Researcher: The target is a bacterial Rieske domain-containing protein: MARVKVLELAALPPGQAALVSVEGQDVALFHRGNEIFAIGNTCPHQGGNLADGFIEGTIVTCPLHGWEFDLPSGACMTIPGESVPRYAVTVEDGAVFLEEAP

The starting antibody Fv, numbered sequentially along each chain, is: VH: QVQLQQSGPRLVRPSQTLSLTCAISGDSVSGAFIFESWIRQSPSRGLEWLGRTLHKDEQLNDYAVSVKSRITVNPDTSRNQFTLQLNSVTPEDTALYYCARKVMYSVNGRQIVKFYWGQGTLVTVSS VL: QSALTQPASVSGSPGQSITISCTGTSSDIGAEITVNWYQQHPDKAPKVLLYEVSKRSSGVSSRFSGSKSGNTASLTISGLQAEDQADYHCSSKTTSNTFVFGGGTKLTVL

This is the structural model for those sequences.
């Protein structure tokens, strides 16, 4: 997948999350410290929106049933073997870009 | 104002089951996500997290390795409370037991976290 | 033996700054692991001072601050006051999805 601009960095202040769409896929973005993480937005359990989830460190908790996902990897910490897609993030000239991680 | 009120026996015999209840008063924020936990404190071990559960319908539990074979933490949303059961107690389970509640919600996209603790229940395990 | 190591005691005079450390293994308190700090006065339940390393709970004075570097978290109390005399605890959520506490630090205000 080619690198895609998804939003201006100013639209995602530190500590906040945003929902974007990339090639028909919903992607949740999280601004944590000096990094931005990007994972698939849809919790595999029952479709909770991870962009609306609760964040502690690099863990997001799905707001529907509390499944916890590691932001750097997309792995579910609650149910081993479950995950969401991870996207590579770059920030250039005040814009946020995504690539699908291999 | 959210308050946690603990109840349960203060003396339990060895080999029996320790059962404590934590009743919550005050309304939670609509759409809040809530973890409910038990922690104990003793002079020899200090503070020790025992386990947690989610307040909502689906039961997700994490337990400390040291007690996971003997512990159950259960939500009881119909009575706005949650419970601890610790089976097969010994004198080493003598401690001051606390319940705790962590409430997470969003206002205008900003995450808010509140922490609440009960005042503690001293439980003695002895013959 | 506590999973997280804190000094058993620290002391300071009013107006000074003090720092309490909390150290453990990478799996217990390493990179990206969150840390909470608690204040406990005698015969009271612990009160959460800081969560997520450095975020202050509601109503907590800006004199309390937190940081973490490597496997060590630090609580700093500036402008020390008599009411700061208490026990202080740290906790973390480990990579095995459990919570561990430090052994506690008694702060004496001289």
């Amino acid at each position: 997948m080619a690198r895609v601009k998804v939003l201006e960095l100013a639209a995602l202040p530190p500590g906040q999350a945003a929902l974007v769409s990339v090639e028909g896929q919903d992607v949740a973005l999280f601004h944590r410290g000096n990094e931005i993480f990007a994972i698939g937005n849809t919790c595999p359990h029952q479709g909770g929106n991870l962009a609306d989830g609760f964040i502690e460190g690099t863990i997001v908790t799905c707001p529907l049933h509390g499944w916890e996902f590691d932001l750097p990897s997309g792995a579910c910490m609650t149910i081993p073997g479950e995950s969401v897609p991870r996207y590579a993030v770059t920030v250039e000239d005040g814009a946020v870009f995504l690539e699908e991680a291999p | 104002q959210v308050q946690l009120q603990q109840s349960g026996p203060r003396l339990v015999r060895p080999s029996q089951t320790l059962s404590l209840t934590c009743a919550i008063s005050g309304d939670s924020v609509s759409g809040a996500f809530i973890f409910e936990s038990w922690i104990r404190q003793s002079p020899s071990r200090g503070l020790e997290w025992l386990g947690r559960t989610l307040h909502k319908d689906e039961q997700l539990n994490d337990y400390a390795v040291s007690v996971k074979s003997r512990i159950t933490v259960n939500p009881d949303t119909s009575r706005n409370q949650f419970t601890l059961q610790l089976n097969s107690v010994t004198p080493e389970d003598t401690a001051l037991y606390y319940c705790a509640r962590k409430v997470m919600y969003s206002v205008n996209g900003r995450q808010i976290v509140k922490f609440y603790w009960g005042q503690g229940t001293l439980v003695t395990v002895s013959s | 033996q506590s999973a997280l190591t804190q000094p058993a005691s620290v002391s300071g005079s009013p107006g000074q700054s003090i720092t309490i450390s909390c150290t453990g293994t990478s799996s217990d308190i390493g990179a990206e692991i969150t840390v909470n700090w608690y204040q406990q006065h005698p015969d009271k339940a612990p009160k959460v001072l800081l969560y997520e390393v450095s975020k202050r709970s509601s109503g907590v004075s800006s004199r309390f601050s937190g940081s973490k570097s490597g496997n060590t978290a630090s609580l700093t109390i500036s402008g020390l006051q008599a009411e700061d005399q208490a026990d202080y605890h740290c906790s973390s959520k480990t990579t095995s999805n459990t919570f561990v506490f430090g052994g506690g630090t008694k702060l004496t205000v001289l």

Modeller: Every structure here, like every gain, loss or lack of change, is a computational estimate rather than a measurement.

Researcher: Heavy-chain G31 grazes target F54. What does G31→L do?

Modeller: The mutant ranks lower than the start, which remains the running best. Its pose is too uncertain to show new contacts. The loop may need glycine's flexibility or lack room for leucine.

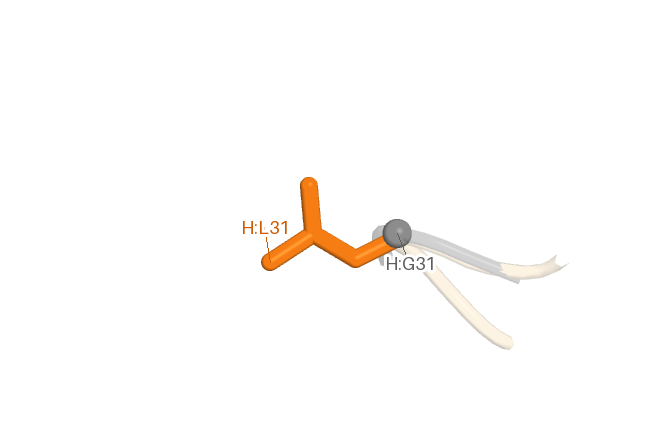
Heavy-chain G31→L is overlaid on the earlier pose, old residue gray and new orange, with no target residue (otherwise blue) near enough to draw. The close-ups each come from a single predicted structure, whose polar contacts are dashed; the text goes by what most predictions agree on, which may be fewer bonds.

Researcher: What about heavy-chain F33→S + L54→D? F33 lies against target F54, T61, P63, H65 and G66, while L54 brushes the last two.

Modeller: This pair is predicted to bind worse, with no reliable pose. Trading hydrophobic side chains for small polar ones probably costs packing, though neither replacement can be blamed alone.

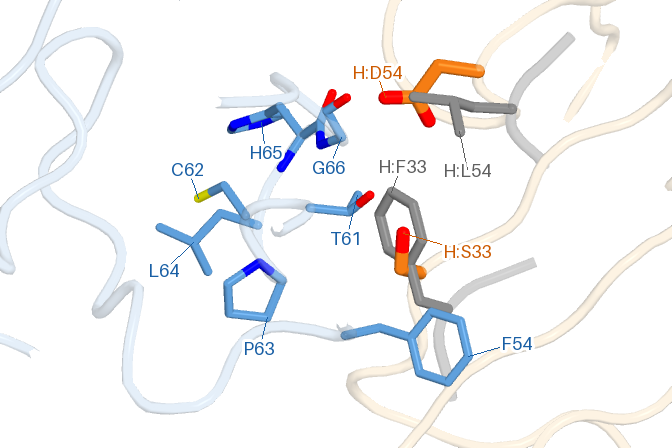
Heavy-chain F33→S + L54→D is shown with target F54 and T61 through G66.

Researcher: Heavy-chain R52 forms a salt bridge with target E68, and heavy-chain M104 rests on target F54. How does R52→Y + M104→F fare?

Modeller: It is computed to be unfavorable, and its placement is uncertain. Tyrosine cannot supply the positive charge, and a rigid ring may fit less well than flexible methionine. Either could be responsible.

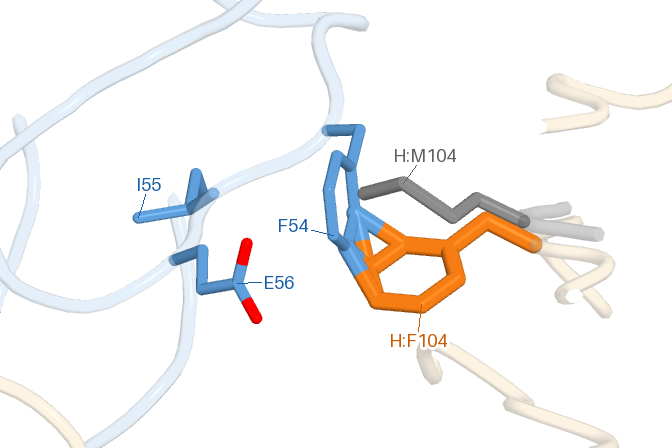
Heavy-chain M104→F appears beside target F54, I55 and E56.

Researcher: And light-chain E52→R + K93→N? E52 pairs with target R32 while touching the like-charged target E56, and K93 pairs with target E68.

Modeller: That mutant ranks lower. There is no dependable structure, but losing the salt bridges plausibly outweighs any relief from repulsion at target E56.

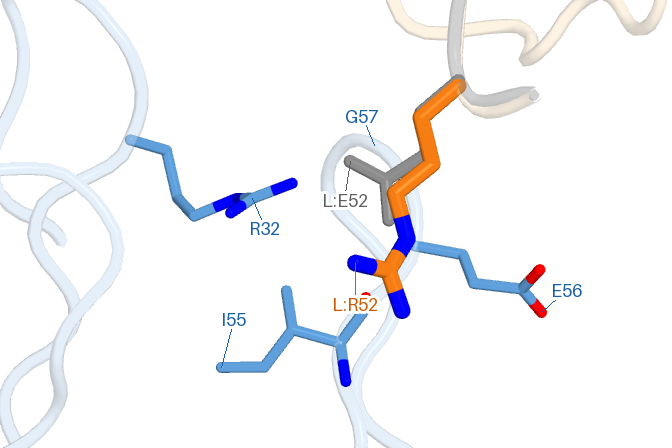
Light-chain E52→R is overlaid on the earlier pose near target R32, I55, E56 and G57.

Researcher: Heavy-chain F35 and light-chain N97 each only skim target E68. What comes of F35→D + N97→P?

Modeller: Predicted binding is worse, and the contacts cannot be trusted. Aspartate might repel that glutamate, or proline might distort the light-chain loop.

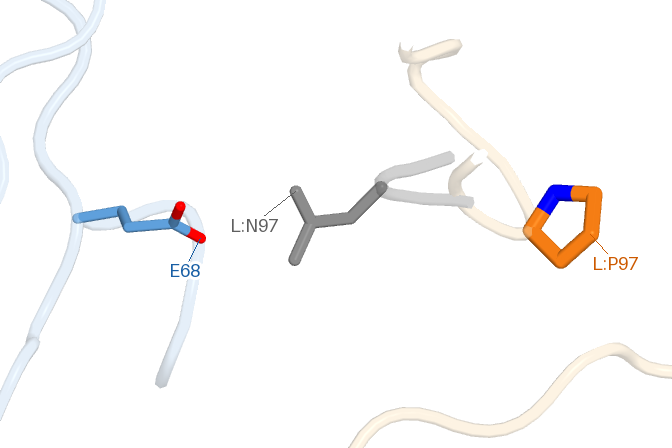
Light-chain N97→P is overlaid on the earlier pose beside target E68.

Researcher: Heavy-chain Y105 has marginal contact with target F54. Does Y105→L matter?

Modeller: It ranks about the same, so the start is still the running best. Leucine is equally peripheral, suggesting that the ring contributes little. Light-chain T34 also loses its packing against target E56.

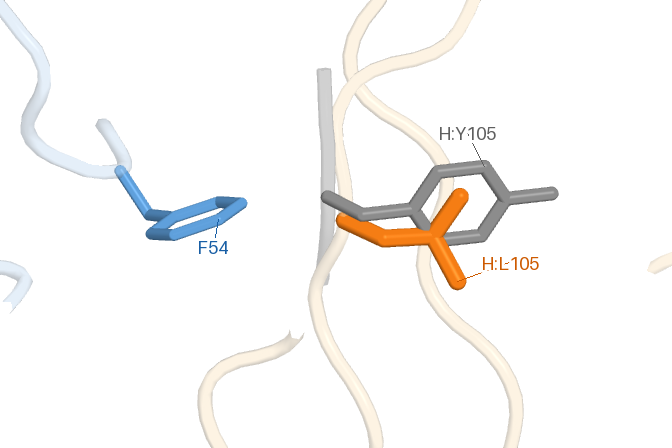
Heavy-chain Y105→L is shown with target F54.

Researcher: Its heavy-chain neighbor S106 also just reaches target F54. What does S106→K do?

Modeller: This mutant is predicted to bind better and becomes the running best. Lysine lies along target F54 and hydrogen-bonds to the backbone of target D52 and G53, although light-chain T34 lets go of target E56. Length probably helps, since the hydrocarbon stem can cover the ring while the amino tip reaches backbone oxygens.

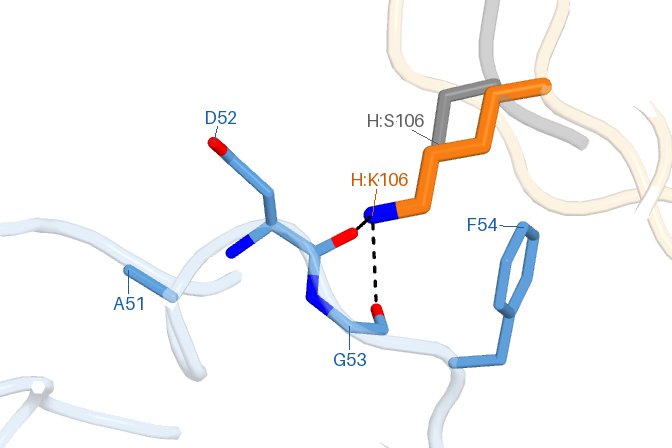
Heavy-chain S106→K appears with target A51, D52, G53 and F54.

Researcher: On that background, what about heavy-chain R52→S + K102→D? The old residues form salt bridges with target E68 and E56, respectively.

Modeller: It ranks far lower and is set aside. No pose is reliable, but both glutamates lose a positive partner, and target E56 may now face an acid. That suggests charge pairing matters here, without separating the two positions.

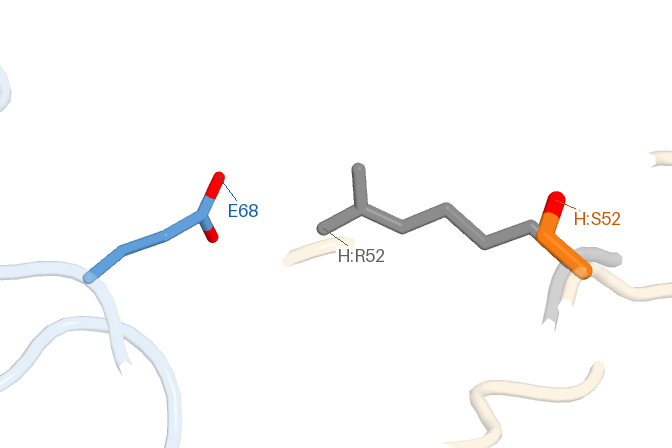
Heavy-chain R52→S is shown beside target E68.

Researcher: Back at heavy-chain F33, which covers target F54, T61, P63, H65 and G66, how does F33→I compare?

Modeller: It ranks far higher and is carried forward. Isoleucine keeps the packing against target F54 and P63. Elsewhere in the heavy chain, K56 packs against target H65, D57 hydrogen-bonds to it, and M104 reaches target T61, while L60 leaves target G66. A smaller side chain that is still hydrophobic may let neighboring loops settle closer. The earlier serine, though part of a pair, offers little such packing surface.

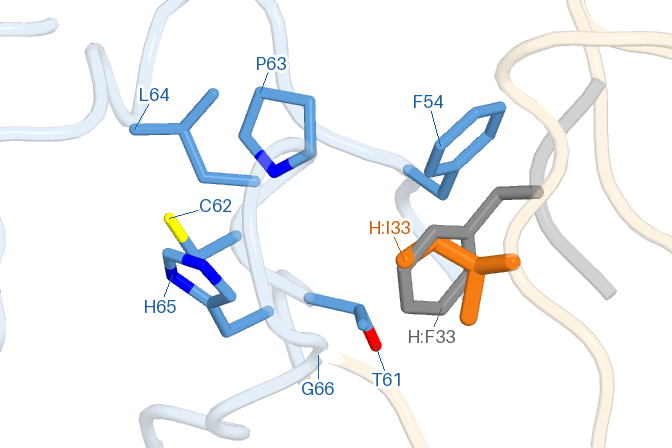
Heavy-chain F33→I is drawn with target F54 and T61 through G66.

Researcher: Next is heavy-chain Q111→V + light-chain K93→N. The glutamine touches target F54 and hydrogen-bonds to the backbone of target I55, and the lysine pairs with target E68.

Modeller: The pair is computed to be strongly unfavorable and is dropped. Valine keeps the packing but loses the hydrogen bond, and asparagine gives up the salt bridge, merely grazing target I59. Heavy-chain K106 also loses its bond to target G53, and light-chain E52 its salt bridge to target R32 and packing against target E56. These losses seem to outweigh some new packing elsewhere. Both mutants containing light-chain K93→N rank lower, but neither isolates it.

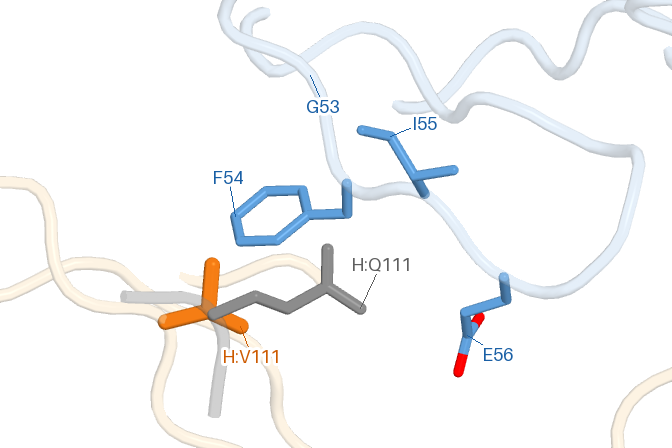
Heavy-chain Q111→V appears with target G53, F54, I55 and E56.

Researcher: What about heavy-chain L60→S + light-chain E32→N? The leucine rests on target T78, and the glutamate touches target T58 close to target E35.

Modeller: Predicted binding improves, making this the running best. Serine has only glancing contacts, while asparagine stays against target T58. Heavy-chain F35 and L54 now pack against target E68 and G66, respectively, and light-chain N97 hydrogen-bonds to the backbone of target M77. Heavy-chain D57 leaves target H65. Less repulsion near target E35 is a plausible reason, though either replacement could contribute.

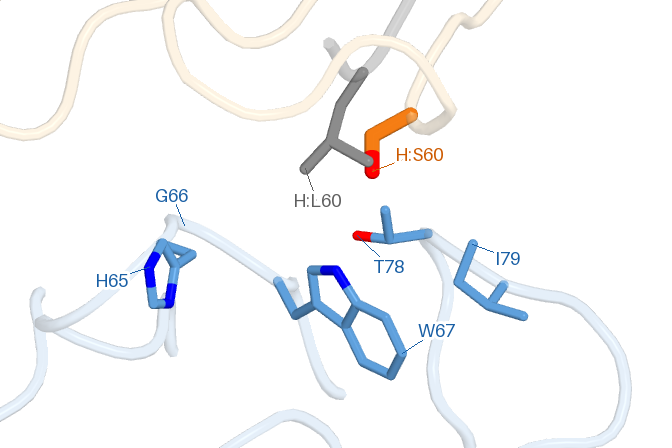
Heavy-chain L60→S is shown with target H65, G66, W67, T78 and I79.

Researcher: With heavy-chain F35 now against target E68, what does F35→Y do?

Modeller: It ranks lower, so phenylalanine stays. Tyrosine hydrogen-bonds to target E68 and the backbone of target G66, so the contacts do not explain the drop. Stripping water from a polar group here may cost more than the bonds repay.

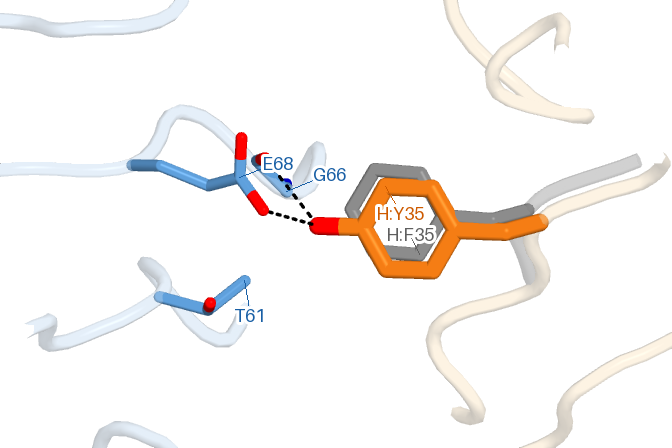
Heavy-chain F35→Y is drawn beside target T61, G66 and E68.

Researcher: And heavy-chain V113→I + light-chain I33→G? Neither old residue touches the target consistently.

Modeller: The combination is computed to be favorable, and both replacements are kept. The new isoleucine packs against target E56, and glycine skims target G57. Light-chain N32 trades packing against target T58 for a backbone-to-backbone hydrogen bond with it, and also meets target I59. Light-chain E52 reaches target G57, and its charge no longer crowds target E56. Added reach, a more flexible light-chain loop, or both may account for the gain.

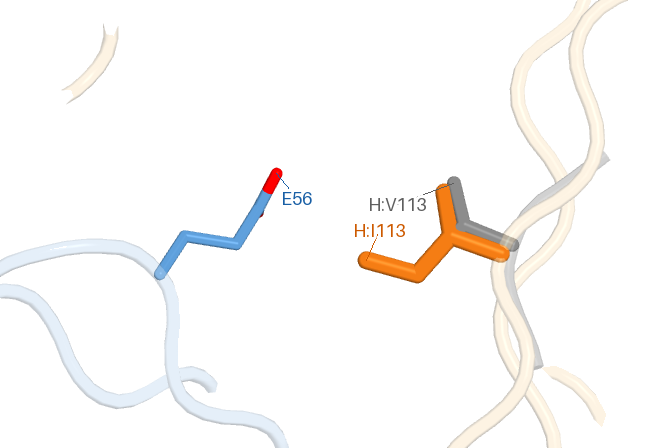
Heavy-chain V113→I appears beside target E56.

Researcher: Heavy-chain E58 both touches and hydrogen-bonds to target H45. What happens with E58→S?

Modeller: Predicted binding is essentially unchanged, and the running best keeps glutamate. Serine makes no lasting contact, while heavy-chain K56 gains packing against target H65. The hydrogen bond seems either dispensable or compensated.

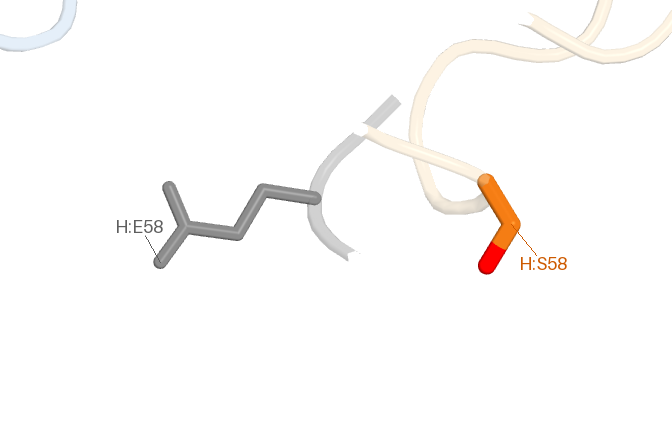
Heavy-chain E58→S is shown with the old binder overlaid on the new pose and no target residue near enough to draw.

Researcher: Heavy-chain H55 has no persistent contact with the target. How does H55→L fare?

Modeller: It is computed to be about neutral and is not adopted. Heavy-chain K56 again meets target H65, but leucine itself finds no steady partner, which probably explains the indifference.

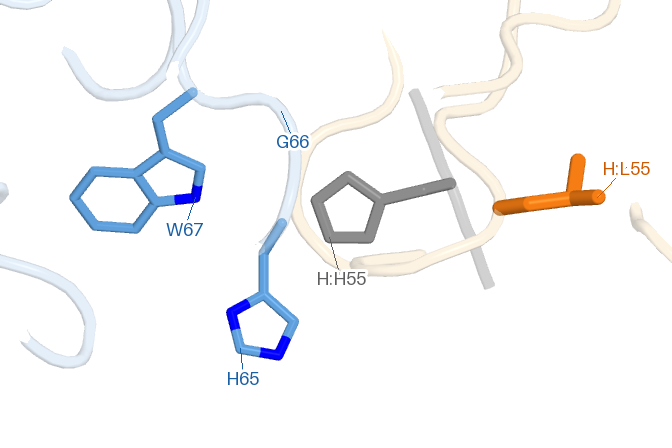
Heavy-chain H55→L is drawn with target H65, G66 and W67.

Researcher: Light-chain A31 brushes target T58. What about A31→Y?

Modeller: The ranking hardly moves, so alanine remains. Tyrosine packs against target D70 and hydrogen-bonds to it, perhaps only replacing what water already provides.

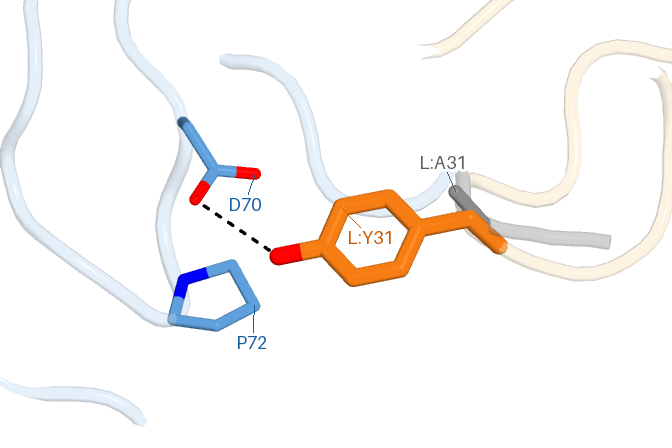
Light-chain A31→Y appears with target D70 and P72.

Researcher: Which design is best overall?

Modeller: It carries heavy-chain F33→I + L60→S + S106→K + V113→I and light-chain E32→N + I33→G. It ranks far higher than the start, and its interface is predicted with confidence. Its sequence is: VH: QVQLQQSGPRLVRPSQTLSLTCAISGDSVSGAIIFESWIRQSPSRGLEWLGRTLHKDEQSNDYAVSVKSRITVNPDTSRNQFTLQLNSVTPEDTALYYCARKVMYKVNGRQIIKFYWGQGTLVTVSS VL: QSALTQPASVSGSPGQSITISCTGTSSDIGANGTVNWYQQHPDKAPKVLLYEVSKRSSGVSSRFSGSKSGNTASLTISGLQAEDQADYHCSSKTTSNTFVFGGGTKLTVL

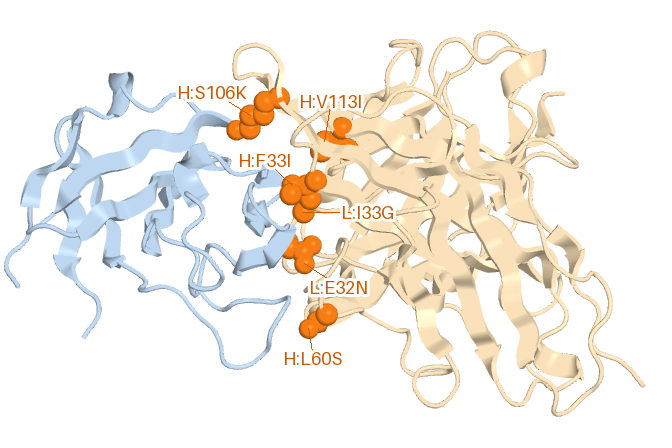
The whole final complex shows the target in pale blue, the binder in pale orange and side chains differing from the start as orange spheres.

Researcher: What does this target want from a binder?

Modeller: The predictions favor hydrophobic cover around target F54 and P63, combined with hydrogen bonds to the nearby target backbone. The clearest evidence is for compact isoleucine at heavy-chain 33 and long lysine at heavy-chain 106. Heavy-chain M104 and Q111 share that patch, with the glutamine also bonding to the backbone.

They also favor complementary charges: heavy-chain R52 and light-chain K93 at target E68, heavy-chain K102 at target E56, and light-chain E52 at target R32. That evidence comes from paired replacements, as does the support for neutral N32 and flexible G33 in the light chain, and small S60 and hydrophobic I113 in the heavy chain.

They argue against removing or reversing those charges, putting leucine at heavy-chain 31, or adding polarity at heavy-chain F35. An extra hydrogen bond does not by itself mean better predicted binding.